# Minibinder mutations at the surface of a Clostridium recombinase

The target was a resolvase/invertase-type recombinase catalytic domain-containing protein from Clostridium.

Target sequence: MNIGYIRVSIVEQNESKQVEVLKKYNMDKVFTEKISAKNADRPELKAMIKFAREGDTIYVYSLDRLAKSTKDLLNIVKELQLKGIHLVSYKENMDTSTDIGKLMITMIDAIAEFERINLLERQKEGMAK

Starting binder: MSRKRRREISKEFLFSLLRAMSEEEKKIRKRNGGGKLSAKDIMEILEAVIRRAARFLEALENQ

Modelled complex:
Amino acid sequence: MNIGYIRVSIVEQNESKQVEVLKKYNMDKVFTEKISAKNADRPELKAMIKFAREGDTIYVYSLDRLAKSTKDLLNIVKELQLKGIHLVSYKENMDTSTDIGKLMITMIDAIAEFERINLLERQKEGMAK
Amino acid sequence: MSRKRRREISKEFLFSLLRAMSEEEKKIRKRNGGGKLSAKDIMEILEAVIRRAARFLEALENQ
């Protein structure tokens, strides 16, 4: 099953570019998230992951429309991987079902760990003066 | 620099590296006609990633 995830701000509510791009994938189901600056809860993302089954593919316009941070992206990608769900992002040309997509997952993991280490180094720098 | 700004830079860095991987894979497949990626192909992709990372970090230092 081909599943689309579209995220827009409530203020703009303009999803036409994401829809146009994602039409190319013949999507069977679409989850649309409308998020305000005040409320960043993502019930449609949660519902989509619960709906998706092994062998399904999730399509997004860009990874920025899927994840709020590198850690968030890693968590989402790992959950999908555990469930056997594939991820495709148009803007990054990423497909986790491919050989290069698996290498990209390793890169996401490394960068998320690098970000975590940088937070620890800043705490140490405060002591080192 | 704010926590929000650092998070955005970290995402931009990651996405730039992923795009570099994709760009290099496309060049390799154009030469190879679309076969599986060899170990040599993977090393070329990683080299392209390292070059992109260096350029990104250099640009940040010059801001």
């Amino acid at each position: 099953m081909n599943i689309g995830y579209i995220r827009v701000s409530i203020v703009e509510q303009n999803e036409s570019k994401q829809v146009e791009v994602l039409k190319k994938y013949n999507m069977d189901k679409v989850f649309t998230e409308k998020i305000s600056a005040k409320n960043a809860d993502r019930p449609e993302l949660k519902a989509m992951i619960k709906f998706a089954r092994e062998g399904d593919t999730i399509y997004v316009y860009s990874l920025d429309r899927l994840a709020k941070s590198t850690k968030d992206l890693l968590n989402i990608v790992k959950e999908l991987q555990l469930k056997g769900i594939h991820l495709v992002s148009y803007k990054e040309n990423m497909d986790t079902s491919t050989d290069i997509g698996k290498l990209m997952i390793t890169m996401i993991d490394a960068i998320a760990e690098f970000e975590r280490i940088n937070l620890l180094e800043r705490q140490k720098e405060g002591m080192a003066k | 620099m704010s926590r929000k700004r650092r998070r955005e830079i970290s995402k931009e860095f990651l996405f730039s590296l992923l795009r570099a991987m994709s760009e290099e894979e496309k060049k390799i497949r154009k030469r190879n006609g679309g076969g599986k990626l060899s170990a040599k192909d993977i090393m070329e992709i990683l080299e392209a990633v390292i070059r992109r990372a260096a350029r990104f970090l250099e640009a940040l230092e010059n801001q």

All structures and effects on binding described here were computed, and none has been checked by experiment.

## The middle of the first helix

The first variant, Leu14Lys/Phe15His, changed two neighbors on the binder's first helix. Leu14 had rested against the target's Thr70, Met107, Ile108 and Ile111, and Phe15 against its Leu63 and Asp64. The variant ranked far lower than the starting design, which remained the incumbent. No reliable complex emerged, plausibly because charged and polar groups are costly to bury on a largely hydrophobic surface.

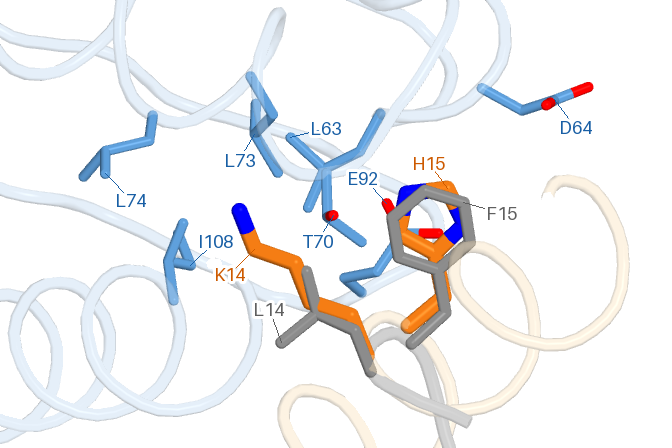
Leu14Lys/Phe15His laid onto the earlier pose near target Leu63, Asp64, Thr70 and Ile108, with old side chains gray, new ones orange and target residues blue. Here and below, any dashes link polar atoms that lie close in one sampled model; a bond that most other predictions lack is treated as absent in the text.

In Ser10Ala/Leu18Thr/Val49Ile, the original serine had hydrogen-bonded to target Glu115, Leu18 had covered target Met104, Met107 and Ile108, and Val49 had reached Met107 from the second helix. The combination was predicted to be very harmful, and its placement was uncertain. A short, polar threonine may have filled the leucine's site poorly, although the other mutations could have contributed.

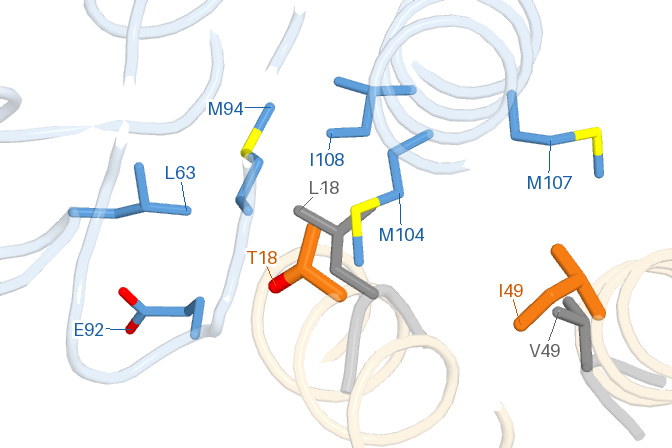
Leu18Thr and Val49Ile beside target Met104, Met107 and Ile108.

Phe13Leu/Arg19Glu replaced a ring lying on target Ile111 and an arginine that only grazed target Lys91 and Glu92. The modelled interface deteriorated sharply, leaving no dependable pose. Reduced cover for Ile111 and repulsion from Glu92 were both possible causes.

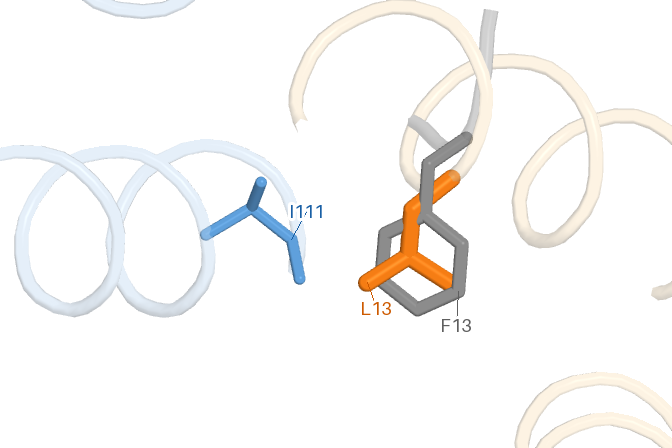
Phe13Leu next to target Ile111.

## The 67–73 stretch and the hydrophobic center

Ser10Met/Lys11Phe/Gly34Pro/Ile50Gly altered the serine bonded to target Glu115 and a lysine that paired with target Asp64 while touching Lys68 and Ser69. Neither Gly34, in the binder's loop, nor Ile50, in its second helix, had lasting target contacts. This variant ranked higher and became the incumbent.

Met10 lay on the target's Phe114 and Glu115, while Phe11 spread across Asp64, Ala67, Lys68, Ser69, Thr70 and Leu73. The binder's Glu8 also no longer sat close to the like-charged Asp64. Broader packing probably outweighed the lost polar bonds, but no single mutation could be credited.

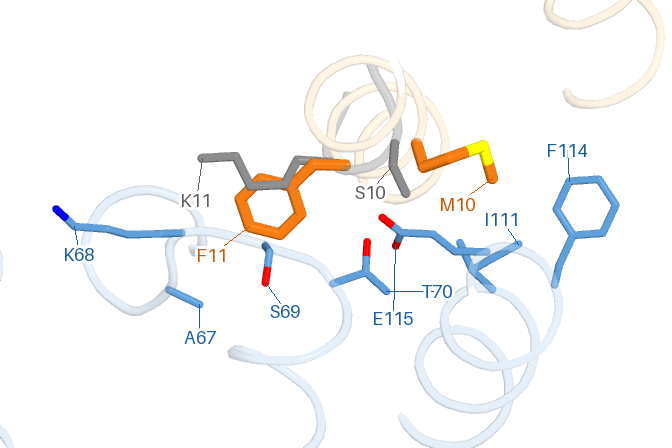
Lys11Phe and Ser10Met with target residues 67–70, Phe114 and Glu115.

Leu17Met lengthened a first-helix side chain that had touched target Ile111. The mutation was predicted to be harmful. Methionine reached Met107 as well as Ile111, but the binder's Leu14 lost its own contact with Met107, suggesting that the flexible chain disturbed existing packing.

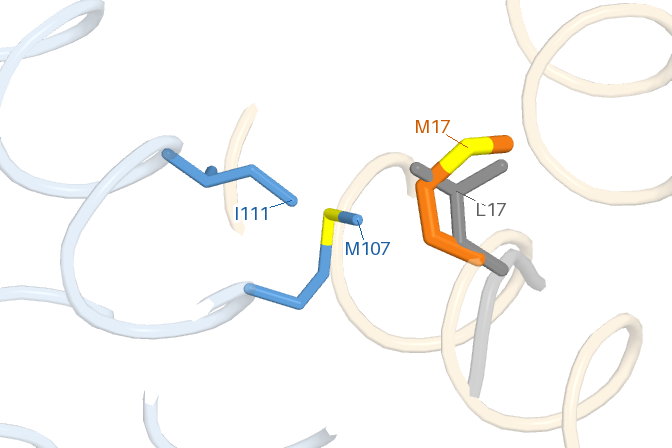
Leu17Met beside target Met107 and Ile111.

Arg6Tyr/Leu14His/Leu17Val/Leu18Val changed an arginine lying against target Arg122 and three leucines that together covered target Thr70, Met104, Met107, Ile108 and Ile111. It ranked far below the incumbent and could not be positioned reliably. Two shorter side chains and a polar ring probably removed too much hydrophobic contact.

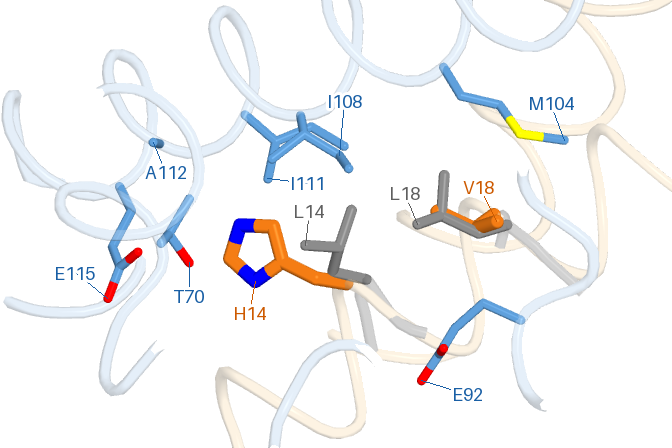
Leu14His and Leu18Val near target Thr70, Met104, Ile108 and Ile111.

## Around the binder's amino-terminal end

Arg3Glu/Arg7Ser removed two positive charges early in the first helix, where Arg3 had brushed target Leu119 and Arg7 had leaned on target Ser69. The modelled interface improved, and both mutations were carried forward. Glu3 settled against Leu119 and formed a salt bridge with target Arg122, whereas Ser7 only skimmed Ser69 and Glu115. Better charge matching was the likely explanation, though the two mutations were never separated.

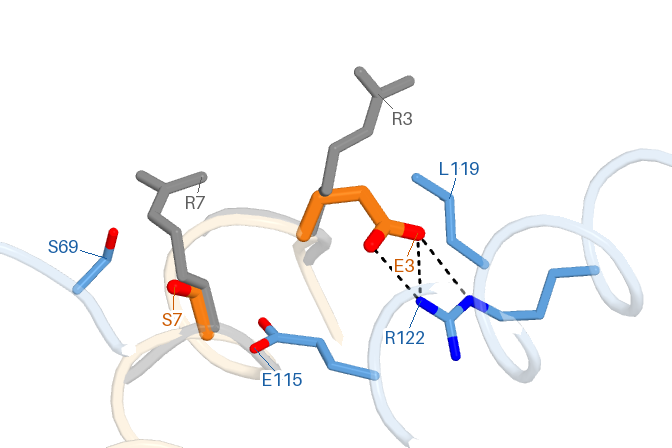
Arg3Glu and Arg7Ser with target Ser69, Glu115, Leu119 and Arg122.

## The aromatic sites and their neighbors

Phe11Tyr/Ile45Phe added a hydroxyl to the ring lying on target residues 67–70 and Leu73, and enlarged a second-helix residue touching target Ile100. The pair was predicted to be strongly harmful. Tyr11 hydrogen-bonded to the backbone of Ala67 but lost Leu73, while Phe45 stayed on Ile100. The binder's Leu14 and Leu18 also left target Met107, and Leu17 left Ile111, so the new bond apparently came at the expense of central packing.

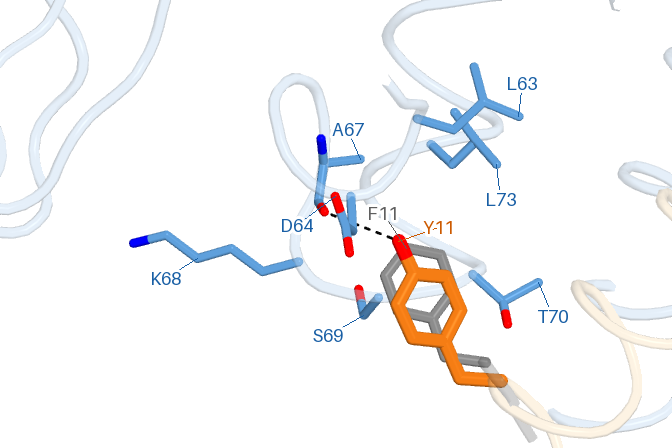
Phe11Tyr beside target Ala67, Lys68, Ser69, Thr70 and Leu73.

Next came Arg6Gln/Phe15Leu/Leu18Phe. Arg6 had adjoined target Arg122, Phe15 had covered target Leu63 and Asp64, and Leu18 had sat on target Met104 and Met107. The variant ranked much lower.

Gln6 hydrogen-bonded to Arg122, Leu15 added target Glu92, Phe18 added Leu63, Glu92 and Ile108, and the binder's Arg19 formed a salt bridge with Glu92. However, Leu17 lost target Ile111, and Met21 and Ile45 lost target Ile100. The bulky ring at position 18 may have shifted the helix, but it was not tested alone.

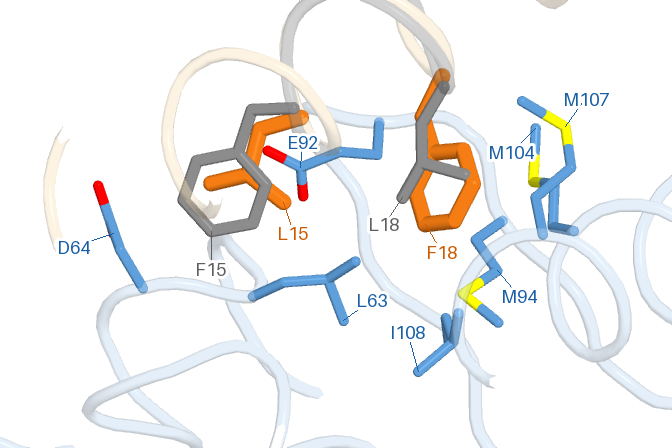
Leu18Phe and Phe15Leu near target Leu63, Asp64, Glu92, Met104 and Met107.

Phe11Tyr/Ile45Met revisited the ring on the target's 67–73 stretch and the isoleucine on its Ile100. The modelled interface deteriorated. Tyr11 again bonded to the Ala67 backbone, this time keeping Leu73, and Met45 touched Ile100, although the binder's Met21 no longer did. The hydroxyl may not have repaid the cost of burying it, but both tyrosine variants also changed position 45.

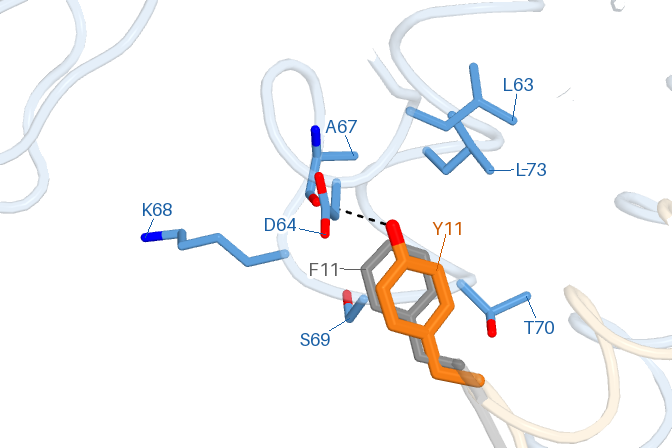
Phe11Tyr among target Asp64, residues 67–70 and Leu73.

Ser7Leu/Leu14Met/Leu17Phe/Glu25Arg spanned much of the first helix. Ser7 had been marginally in contact with target Ser69 and Glu115, the leucines had shared target Met107 and Ile111, and Glu25 had touched target Ile100. The set was predicted to be highly harmful and gave no trustworthy pose. Reshaping two central leucines may have spoiled the fit even though both positions stayed hydrophobic.

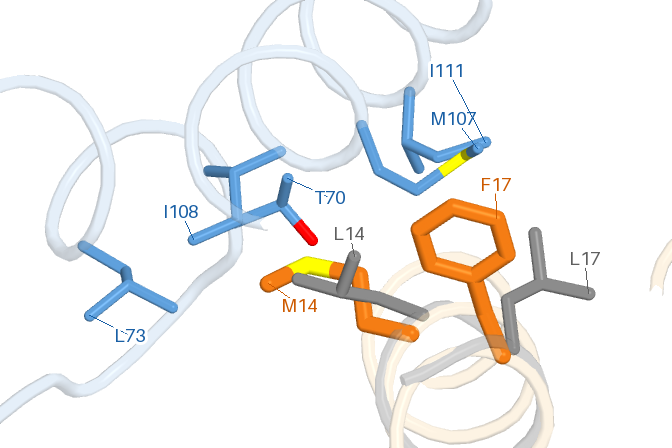
Leu14Met and Leu17Phe laid onto the earlier pose near target Thr70, Met107, Ile108 and Ile111.

Phe15Trp enlarged the ring resting on target Leu63 and Asp64. This single mutation ranked far lower, with no well-defined complex. The indole was probably too large for the available space.

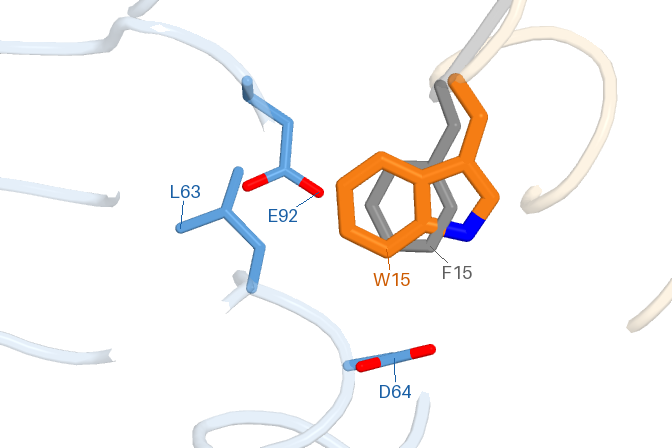
Phe15Trp beside target Leu63, Asp64 and Glu92.

Met10Glu/Phe11Ile/Leu37Ile/Ile42Tyr changed the residues lying on target Phe114 and Glu115 and on the 67–73 stretch, along with a loop leucine on target Ile100 and a second-helix isoleucine grazing target Leu103. It ranked lower than the incumbent.

Glu10 lost Phe114 and brought a negative charge close to Glu115, Ile11 gave up Ala67 and Leu73, and Ile37 had no lasting contact. Tyr42 packed against Leu103 and Arg19 paired with target Glu92, but these gains apparently could not offset the repulsion and thinner packing.

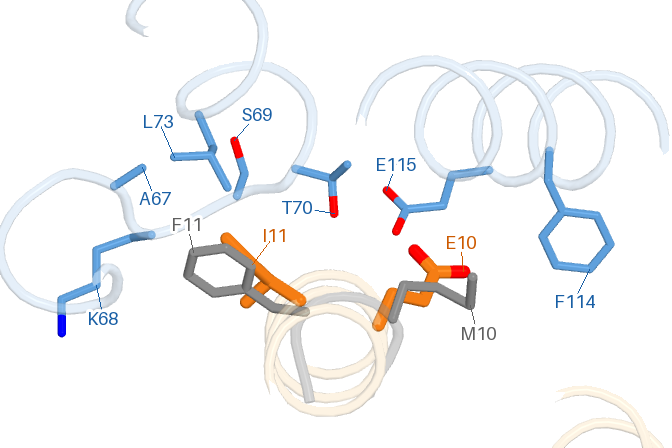
Phe11Ile and Met10Glu near target residues 67–70, Leu73, Phe114 and Glu115.

Leu18Trp put the largest side chain where leucine had met target Met104 and Met107. The modelled interface deteriorated severely, and the binder's position became uncertain. With no accompanying mutation, this pointed to a size limit at position 18.

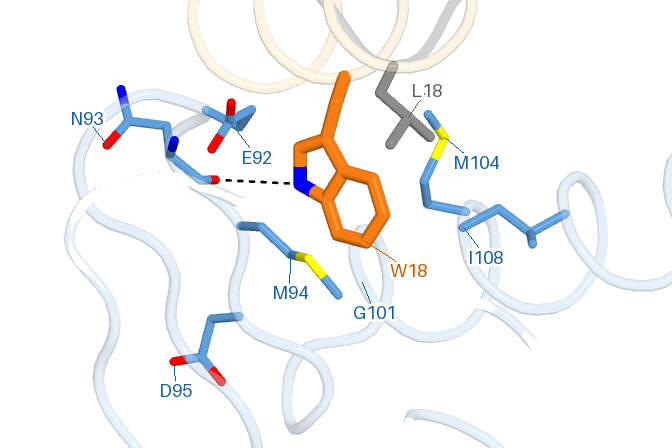
Leu18Trp near target Glu92, Met94, Met104 and Ile108.

Phe15Leu, now on its own, exchanged the ring on target Leu63 and Asp64 for a smaller aliphatic group. It was predicted to be helpful and joined the incumbent. Leu15 kept both contacts, Leu18 reached target Glu92, and Arg19 formed a salt bridge with that glutamate, although Leu17 lost target Ile111 and Met21 lost Ile100. Less bulk probably let the helix settle toward Glu92. The result also suggested that the partner mutations had caused the earlier Leu15 variant's poor showing.

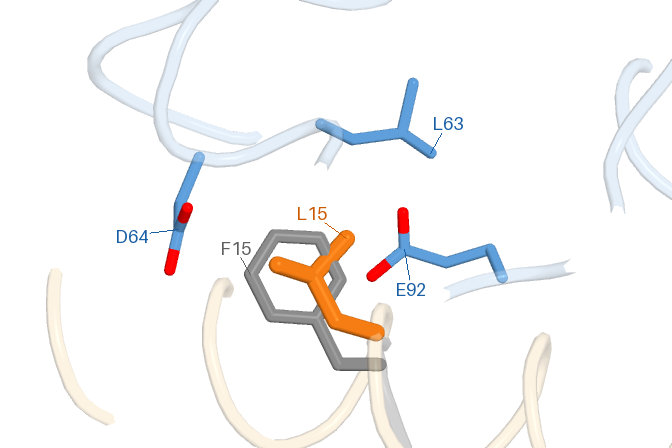
Phe15Leu with target Leu63, Asp64 and Glu92.

## The binder's loop and the rim around Ile100

Arg6Gln/Lys36Glu/Leu37Gly replaced the arginine beside target Arg122, a loop lysine just reaching target Asp99, and the loop leucine on target Ile100. The variant ranked much lower. Gln6 again hydrogen-bonded to Arg122, but Glu3 lost its salt bridge there, and neither new loop residue held on to the target. Losing that charge pair and the leucine's packing could both have mattered.

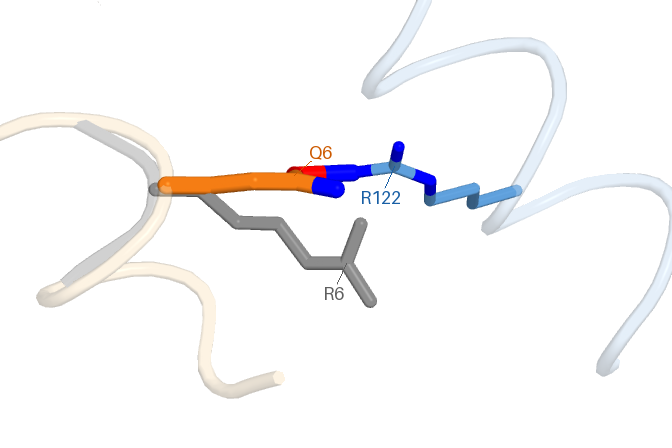
Arg6Gln next to target Arg122.

In Leu18Met/Lys36Arg/Val49Thr, the leucine had touched target Glu92, Met104, Met107 and Ile108, the lysine had brushed Asp99, and the valine had rested on Met107. These mutations together were predicted to be very harmful. Met18 additionally reached target Leu63 and Met94, but Arg36 and Thr49 made no persistent contacts, and Ile45 left target Ile100. Weaker support from the second helix or a poorer fit at position 18 may have been responsible.

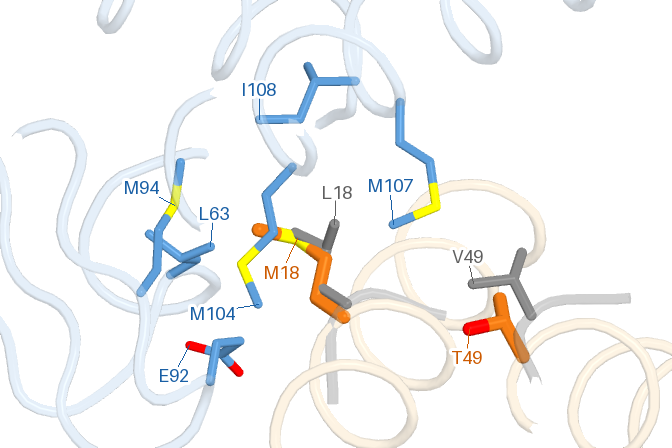
Leu18Met and Val49Thr near target Leu63, Met94, Met104 and Met107.

Ser22Ala/Glu25His/Arg29Gln altered the far end of the first helix. Ser22 had hydrogen-bonded to target Asn93, Glu25 had lain on target Ile100, and Arg29 had no regular partner on the target. The modelled interface improved, making this the incumbent. Ala22 only lightly touched Glu92, Asn93 and Met104, His25 stayed on Ile100, Gln29 remained free, and Ile45 lost Ile100. These contacts did not explain the gain.

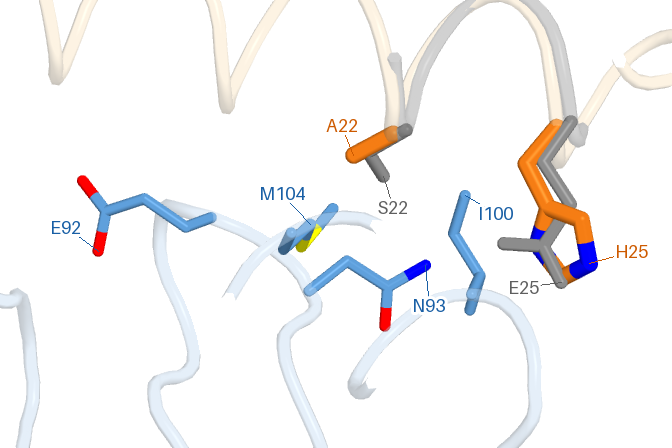
Ser22Ala and Glu25His beside target Glu92, Asn93, Ile100 and Met104.

Lys36Pro put a rigid residue in place of the loop lysine grazing target Asp99. It was predicted to be harmless but ranked about level, so the incumbent was retained. Proline made the same faint contact, suggesting that the lysine's charge contributed little.

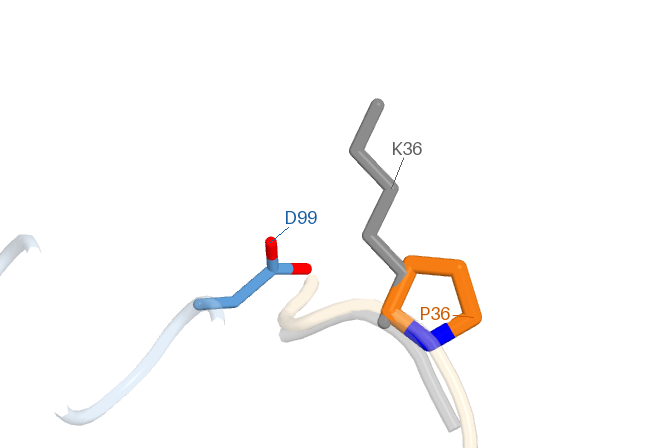
Lys36Pro near target Asp99.

## The assembled interface

The best design combined Ser10Met/Lys11Phe/Gly34Pro/Ile50Gly, Arg3Glu/Arg7Ser, Phe15Leu and Ser22Ala/Glu25His/Arg29Gln. It ranked far higher than the starting binder, and its interface was modelled with confidence.

Final binder: MSEKRRSEIMFEFLLSLLRAMAEEHKKIQKRNGPGKLSAKDIMEILEAVGRRAARFLEALENQ

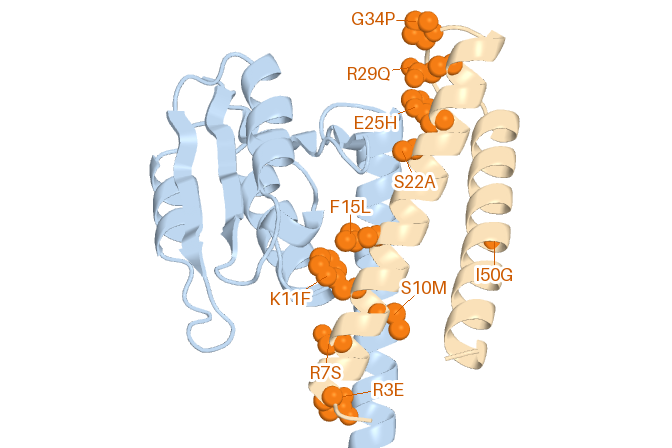
The whole final complex, with the target pale blue, the binder pale orange and side chains differing from the start as orange spheres.

The predictions favor a helix that covers the target's Met104, Met107, Ile108 and Ile111 with closely fitting hydrophobic groups: leucines at binder positions 14, 17 and 18, supported by Phe13, Met21 and Val49. On the flanks, they favor Leu15 on target Leu63 and Asp64, Phe11 across the 67–73 stretch, Met10 on Phe114 and Glu115, and Leu37 and His25 on Ile100. At the edges, they favor opposite charges, with Glu3 facing target Arg122 and Arg19 facing Glu92. Only the preference for Leu15 came from an isolated gain, so the other introduced residues are less certain.

The models argue most directly against tryptophan at 15 or 18 and methionine at 17. Combined mutations also caution against polar residues at 14, 18 or 49, acids facing target Glu92 or Glu115, and adding a hydrogen bond at the expense of existing packing.